Scientist: The target is a PRC-barrel domain-containing protein from Halobacteria.

Its sequence is: MTVELSKGDREKTVVSGNERIGVVTDVRGGRAYVDPEWDNVDEGLRETLDWTEDDDAHTVEESAFATAQNDELRLRSDLF

The starting minibinder is: SDRRPLRRALRLNREVRVAVAAKRESGGSPAIEARIEELRRLAERESPGLERAIRRARGEDPSLARLMAQILRIIRRLLAAN

Modelled complex:
Amino acid sequence: MTVELSKGDREKTVVSGNERIGVVTDVRGGRAYVDPEWDNVDEGLRETLDWTEDDDAHTVEESAFATAQNDELRLRSDLF
Amino acid sequence: SDRRPLRRALRLNREVRVAVAAKRESGGSPAIEARIEELRRLAERESPGLERAIRRARGEDPSLARLMAQILRIIRRLLAAN
């Protein structure tokens, strides 16, 4: 099952393992725009997501999600 | 969409990260250096197939194509730095 994102996914929490790494603020172009919780985004995940704190936007490709359930979008566990 | 190339790229990425982490923690050893060189050769062998998969995906699954390209870039960056 492939996750397909929509505007209905706004405000959902992005999770990786046991960490809440941010909240979706918008969805467009097959990407989730995320407001990161930087204390929870370790170095490996920052590198894999290509996130730097001073970037103007922080995105996750919809194809990087394993599941979309209720209030959570869960990243594939094999990303890191 | 065919996600098999993504899964192979992610598996390779994990192998590279494990080897790089082992090198950083131990300061390196002949066995760790040999493993990294093995992974460099594997990445070179796998890159053309992954690049073809990225091109195939662009029209029908751009998000998948972008993710695969991102993973390949990270693999290359890690191997070049270590």
């Amino acid at each position: 099952m492939t996750v397909e994102l929509s505007k209905g996914d706004r405000e959902k929490t992005v999770v990786s393992g046991n960490e809440r790494i941010g909240v979706v603020t918008d969805v467009r172009g097959g990407r989730a725009y995320v407001d990161p919780e930087w204390d929870n985004v370790d170095e490996g995940l920052r590198e894999t997501l290509d996130w730097t704190e001073d970037d103007d936007a922080h995105t996750v490709e919809e194809s990087a999600f394993a599941t979309a359930q209720n209030d959570e979008l869960r990243l594939r566990s094999d990303l890191f | 969409s065919d996600r098999r190339p993504l899964r192979r790229a992610l598996r390779l990425n994990r192998e590279v990260r494990v080897a790089v982490a082992a090198k950083r923690e131990s300061g390196g050893s002949p066995a760790i250096e040999a493993r990294i060189e093995e992974l460099r050769r594997l990445a070179e062998r796998e890159s053309p197939g992954l690049e073809r998969a990225i091109r195939r995906a662009r029209g029908e699954d751009p998000s998948l194509a972008r993710l695969m390209a991102q993973i390949l870039r990270i693999i290359r960056r890690l191997l070049a730095a270590n």

Colleague: However plausible they seem, all the structures and binding effects here are computed predictions, not measurements.

Scientist: The first step is R66→K, in the binder's third helix. What happens?

Colleague: It is predicted to destabilize the complex greatly. The arginine forms a salt bridge with target E61, hydrogen-bonds to the backbone of target G29, and lies against both E61 and target R31, despite sharing R31's charge. With lysine, the binder has no reliable placement. The positive charge is preserved, so arginine's reach and flat, hydrogen-bonding head probably matter. The starting design remains the incumbent.

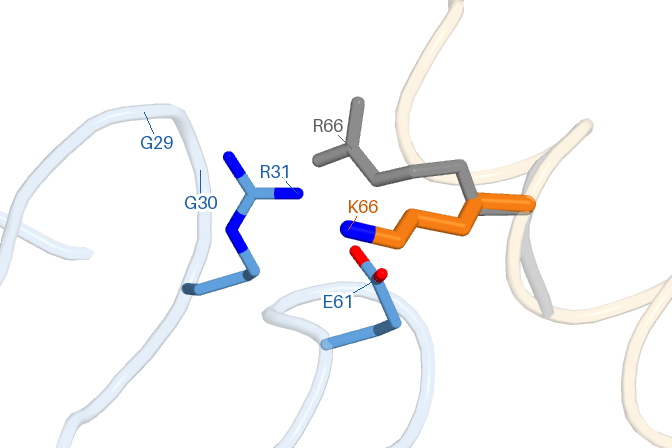
R66→K overlaid on the earlier pose, with the old side chain gray, the new one orange, and target G29, G30, R31 and E61 blue. Dashes in these pictures mark polar contacts in a single prediction; the text goes by what most predictions agree on, which may be fewer bonds.

Scientist: What about I71→L, further along that helix?

Colleague: Predicted stability is essentially unchanged. Isoleucine only grazes target T48, and leucine makes no lasting contact. There seems to be little here for a change in branching to disturb, and the incumbent keeps I71.

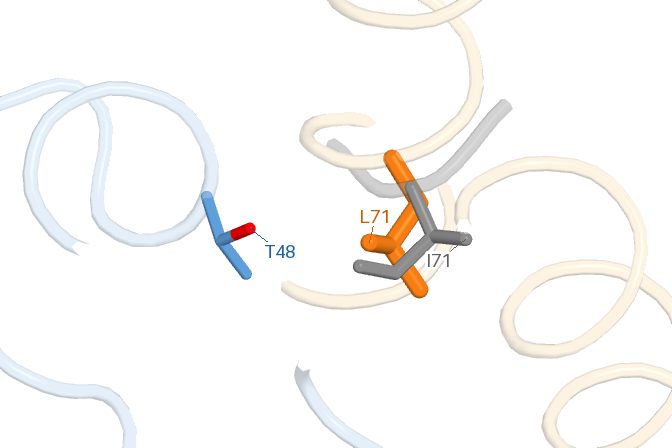
Binder I71→L beside target T48.

Scientist: And S63→T, near the beginning of the binder's third helix?

Colleague: That is a large predicted loss. The binder's serine hydrogen-bonds to target E61 and the target's own S63, and to the backbone of target E62 and S63. Its backbone also bonds to target S63. Threonine keeps the hydroxyl, but no dependable binding arrangement emerges. Its extra methyl group may crowd this close network or turn the hydroxyl away.

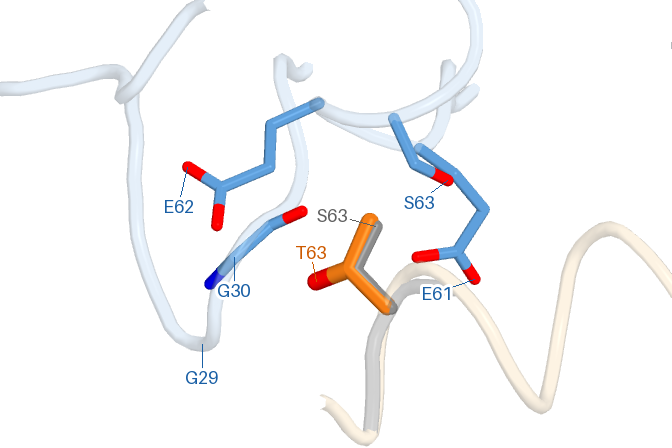
Binder S63→T superimposed on the earlier pose, with target G29, G30, E61, E62 and S63.

Scientist: Back at binder position 66, how does R66→Q fare?

Colleague: Glutamine is predicted to destabilize the complex severely, leaving the binder's position uncertain. It can donate hydrogen bonds, but it is shorter than arginine and cannot form the salt bridge with target E61. Taken with lysine, this suggests that the site needs arginine's shape and charge together.

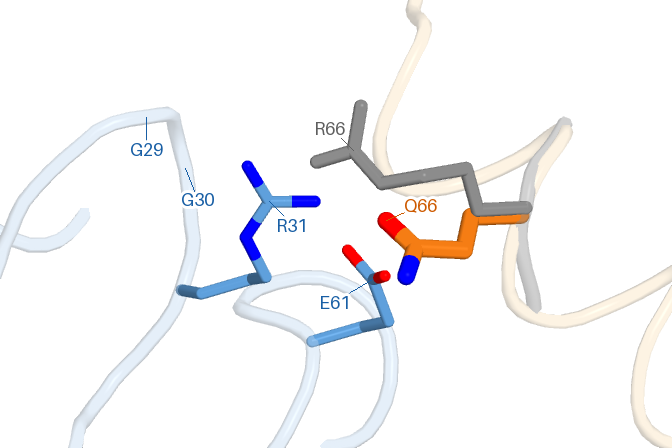
Binder R66→Q placed on the earlier pose, near target G29, G30, R31 and E61.

Scientist: What does N13→R do in the binder's first helix?

Colleague: It brings a large predicted loss. The asparagine merely brushes target T48, yet the arginine variant has no convincing fit to the target. So faint a contact doesn't explain the result, though a long, charged side chain may be hard to accommodate there.

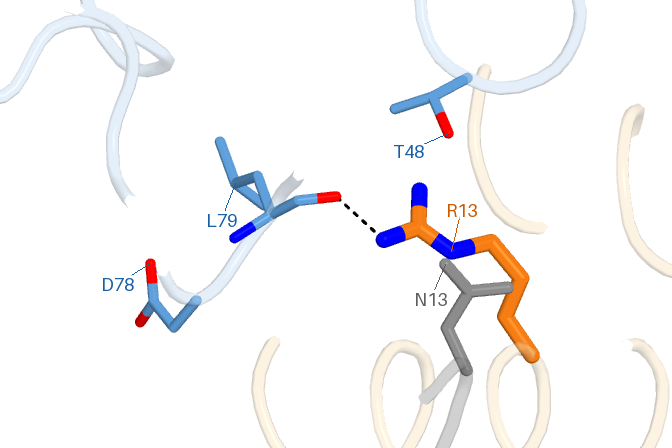
Binder N13→R with target T48, D78 and L79.

Scientist: And the substitution next door, R14→K?

Colleague: This one is predicted to stabilize the complex. Lysine keeps the hydrogen bond that arginine makes to the backbone of target F80, and also rests against that residue. Elsewhere, binder R17 loses its hydrogen bond to target T48. The slimmer side chain may settle more easily against the target's final residue. The K14 variant becomes the incumbent.

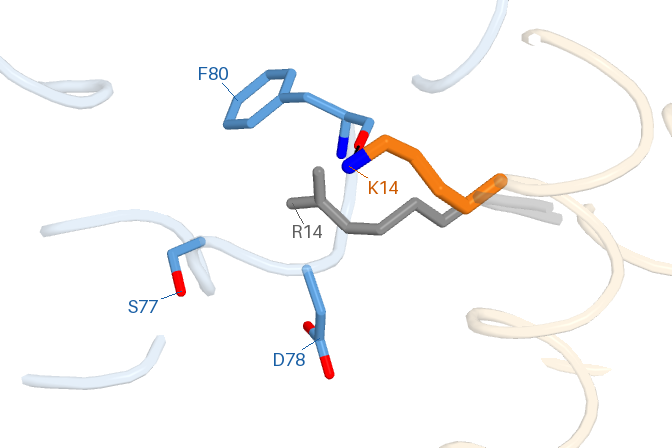
Binder R14→K with target S77, D78 and F80.

Scientist: With K14 in place, what comes of L67→H in the third helix?

Colleague: A large loss is predicted, so L67 stays. Leucine sits against target E61, S63 and A64, whereas the histidine variant cannot be placed with confidence. A flat, polar ring is probably a poor match for the space that leucine's branched hydrocarbon tip fills.

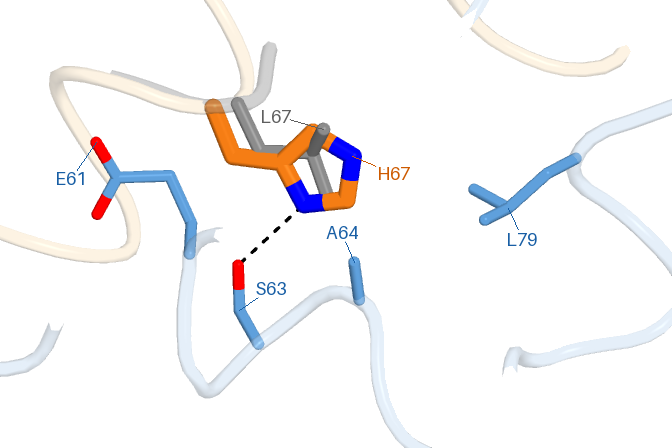
Binder L67→H among target E61, S63, A64 and L79.

Scientist: How about R3→E, at the start of the binder's first helix?

Colleague: That gives a predicted gain. Arginine hydrogen-bonds to the backbone of target S63, but it also puts a positive charge close to target R76. Glutamate gives up that bond and forms a salt bridge with R76. Turning repulsion into attraction plausibly outweighs two side effects: binder D61 now lies near the similarly charged target E62, and the backbone of binder S63 loses its bond to target S63. E3 joins K14 in the incumbent.

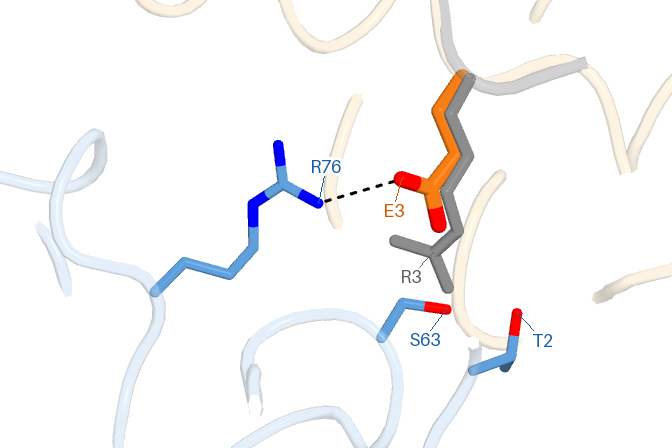
Binder R3→E with target T2, S63 and R76.

Scientist: What is the effect of L67→I on that design?

Colleague: It is predicted to destabilize the complex sharply. Leucine's packing against target E61, S63 and A64 gives way to an uncertain binding mode. Isoleucine is just as large and similarly hydrophobic, but it branches closer to the backbone, which points to shape as the likely requirement.

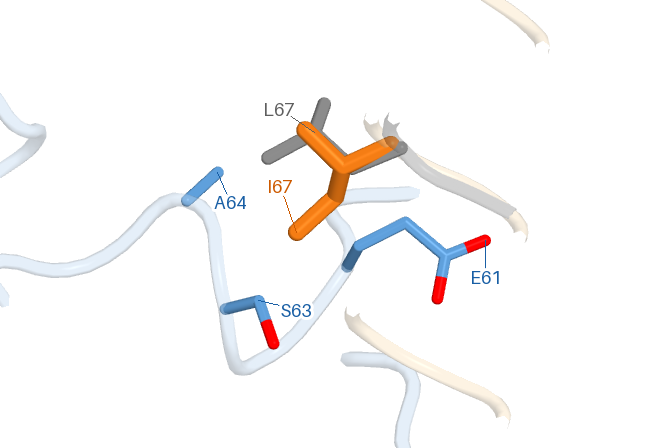
Binder L67→I overlaid on the earlier pose, with target E61, S63 and A64.

Scientist: And the same exchange in the first helix, L10→I?

Colleague: The result is a predicted loss. Leucine lies against target D78 and L79, while isoleucine reaches only L79. Binder K14 also loses its bond to the backbone of target F80, and binder I74 comes off target E47. Binder D61 moves clear of target E62, but that apparently doesn't make up for the reduced contact. L10 is retained.

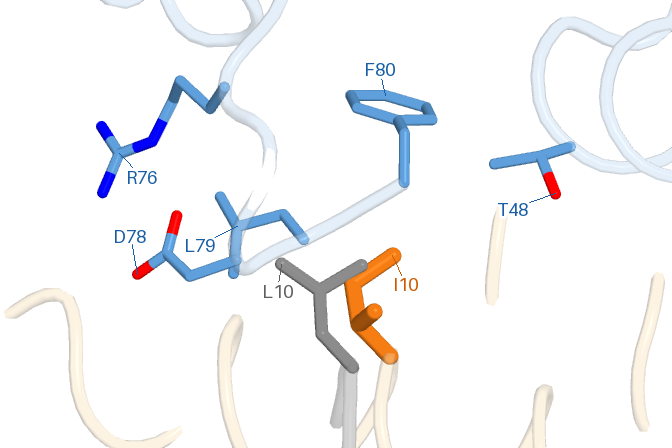
Binder L10→I with target T48, R76, D78, L79 and F80.

Scientist: The next step is R77→K, late in the binder's third helix. How does it compare?

Colleague: It comes out about level in predicted stability. In the incumbent, R77 forms a salt bridge with target D50. Lysine has no persistent partner, and binder I74 loses its packing on target E47. That particular salt bridge therefore seems dispensable, at least while the position stays positive. The incumbent keeps R77.

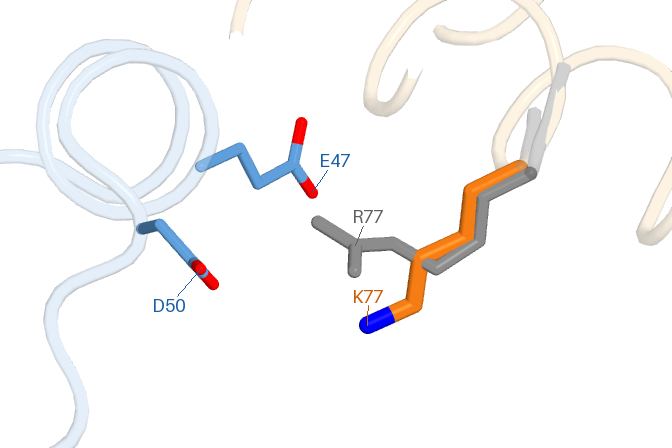
Binder R77→K near target E47 and D50.

Scientist: What about its neighbor, L78→I?

Colleague: Neither a gain nor a loss is predicted. Both side chains lean on target E47, so this contact appears tolerant of where the branch falls. The substitution isn't carried forward.

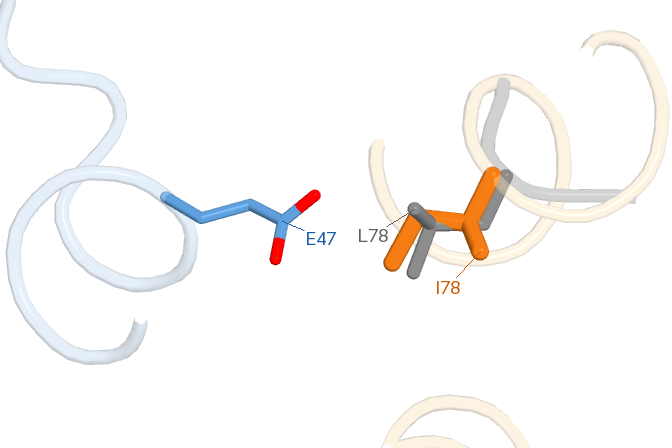
Binder L78→I beside target E47.

Scientist: How does the binder respond to L67→M?

Colleague: Methionine is predicted to destabilize the complex. It still touches target E61 and A64 but misses target S63. Binder K14 loses its bond to target F80, and the backbone of binder L64 loses one to target S63. In exchange, binder S63 regains its backbone bond to that serine, and binder Q70 meets target D50. A flexible chain may adapt better than histidine or isoleucine while still failing to reproduce leucine's fit.

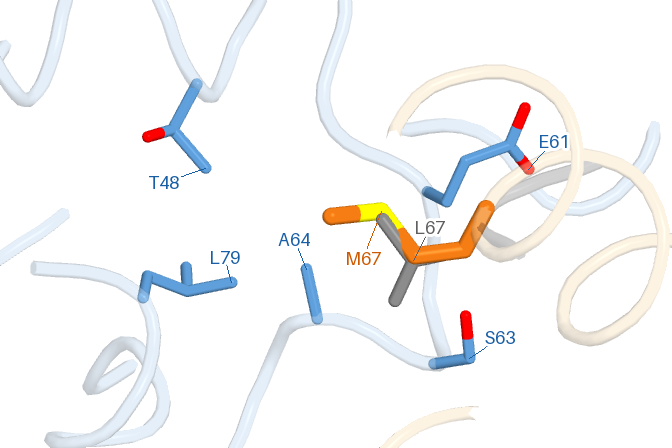
Binder L67→M with target T48, E61, S63, A64 and L79.

Scientist: What happens with R7→Q, in the binder's first helix?

Colleague: The prediction is effectively a tie. Arginine and glutamine both just skim target R76 and D78. Binder D61 is no longer close to target E62, but easing that like-charge pairing brings no evident benefit, and R7 stays.

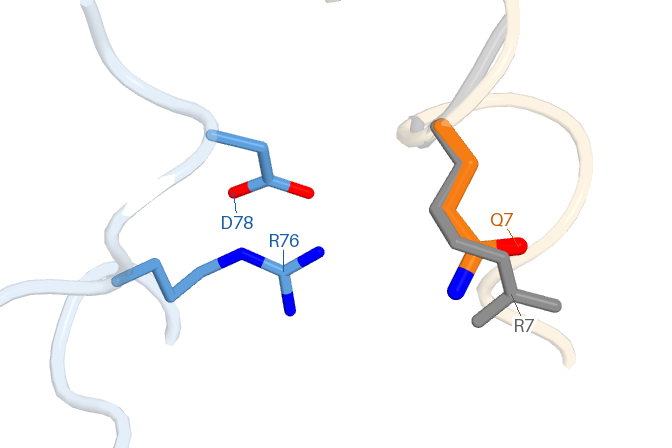
Binder R7→Q near target R76 and D78.

Scientist: Returning to binder position 77, what does R77→L do?

Colleague: It produces a large predicted loss. The salt bridge with target D50 is no longer possible, and the binder lacks a trustworthy placement. Lysine also gives up that bridge without harm, so the bridge alone can't be the reason. More likely, a positive or at least polar side chain is needed near the target's acidic E47 and D50.

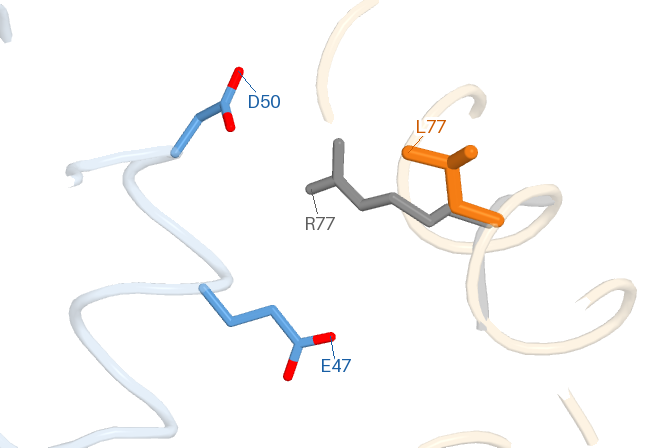
Binder R77→L superimposed on the earlier pose, with target E47 and D50.

Scientist: And R66→K, now that the incumbent carries E3 and K14?

Colleague: Again it is predicted to destabilize the complex greatly. This time lysine is modelled against target E61, but without the salt bridge, the bond to target G29's backbone, or the packing on target R31. Its charge still sits near R31, so it seems to keep arginine's drawback with few of its benefits. Elsewhere, binder K14 loses its bond to target F80, and binder D61 moves away from target E62.

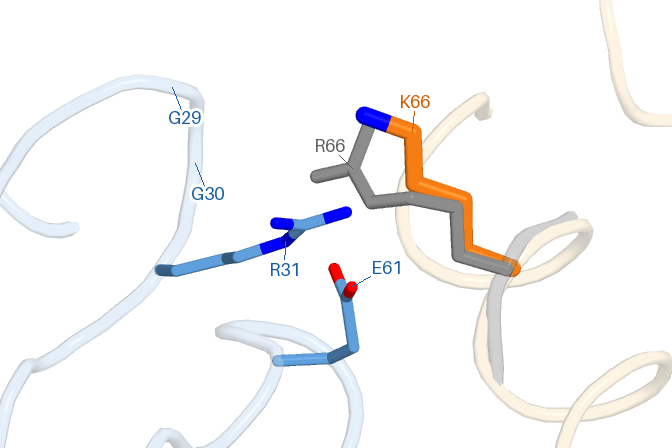
Binder R66→K with target G29, G30, R31 and E61.

Scientist: What about I74→N, in the binder's third helix?

Colleague: The substitution is predicted to stabilize the complex, and it enters the incumbent. Isoleucine presses against target E47 and T48, whereas asparagine hardly reaches them. Binder N13 gains a hydrogen bond to target T48, binder D61 moves away from target E62, and binder L78 comes off target E47. Asparagine's own contacts don't explain the gain. Perhaps a smaller, polar residue lets the neighboring helix settle against T48.

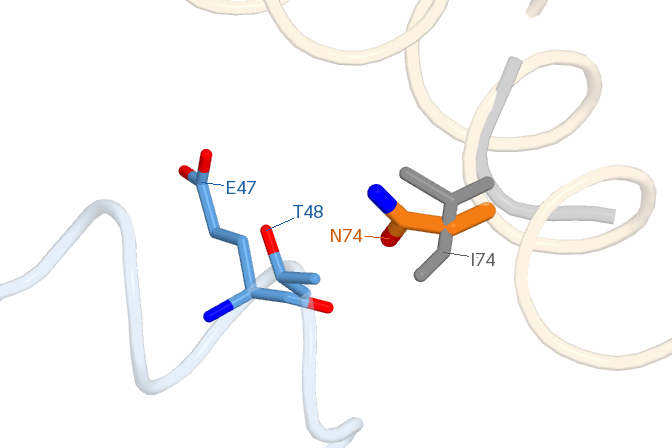
Binder I74→N beside target E47 and T48.

Scientist: And A81→S, near the binder's C-terminus?

Colleague: Predicted stability stays about where it is. Neither alanine nor serine keeps in contact with the target, so the added hydroxyl presumably has nothing to contribute. A81 remains.

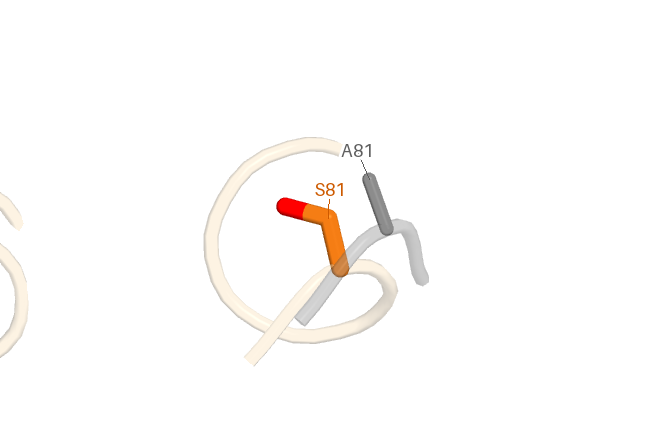
Binder A81→S, with no target residue near enough to be drawn.

Scientist: Which design is best overall?

Colleague: The one combining R3→E, R14→K and I74→N, which shows a large predicted gain over the start and has a confidently modelled interface.

Its sequence is: SDERPLRRALRLNKEVRVAVAAKRESGGSPAIEARIEELRRLAERESPGLERAIRRARGEDPSLARLMAQILRNIRRLLAAN

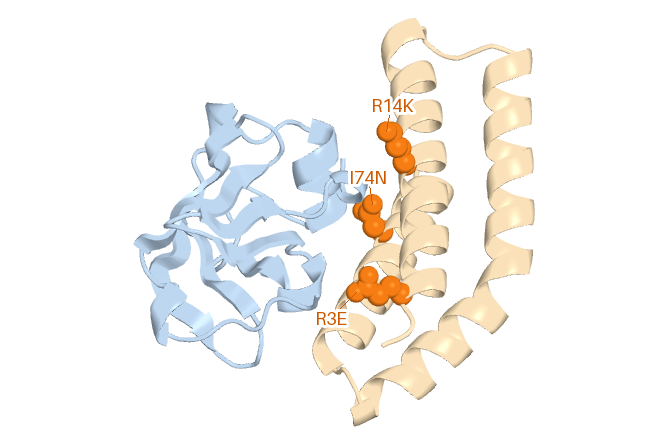
The whole final complex, with the target pale blue, the binder pale orange, and side chains that differ from the start as orange spheres.

Scientist: So what does this target want from a binder?

Colleague: The predictions favor a closely fitted core on the binder's third helix. That means a small serine at 63 to hydrogen-bond with target E61 through S63, arginine at 66 to engage target E61 and G29, and leucine at 67 against target E61, S63 and A64. Further along, binder Q70 bonds to target T48's backbone, though no substitution tests it. Asparagine is preferred to isoleucine at 74, and a positive residue at 77 suits the area around target D50.

On the first helix, they favor an acidic residue at 3 opposite target R76, leucine at 10 against target D78 and L79, and asparagine at 13, which joins binder R17 in bonding to target T48 in the final model. Lysine is preferred to arginine at 14, although its contact with target F80 isn't a steady feature of that model.

Binder positions 7, 71, 78 and 81 tolerate the substitutions tried. The predictions argue against a positive charge at 3, a bulky arginine at 13, a hydrophobic leucine at 77, and even conservative-looking replacements at 10, 63, 66 and 67, where side-chain shape appears to matter as much as chemical class.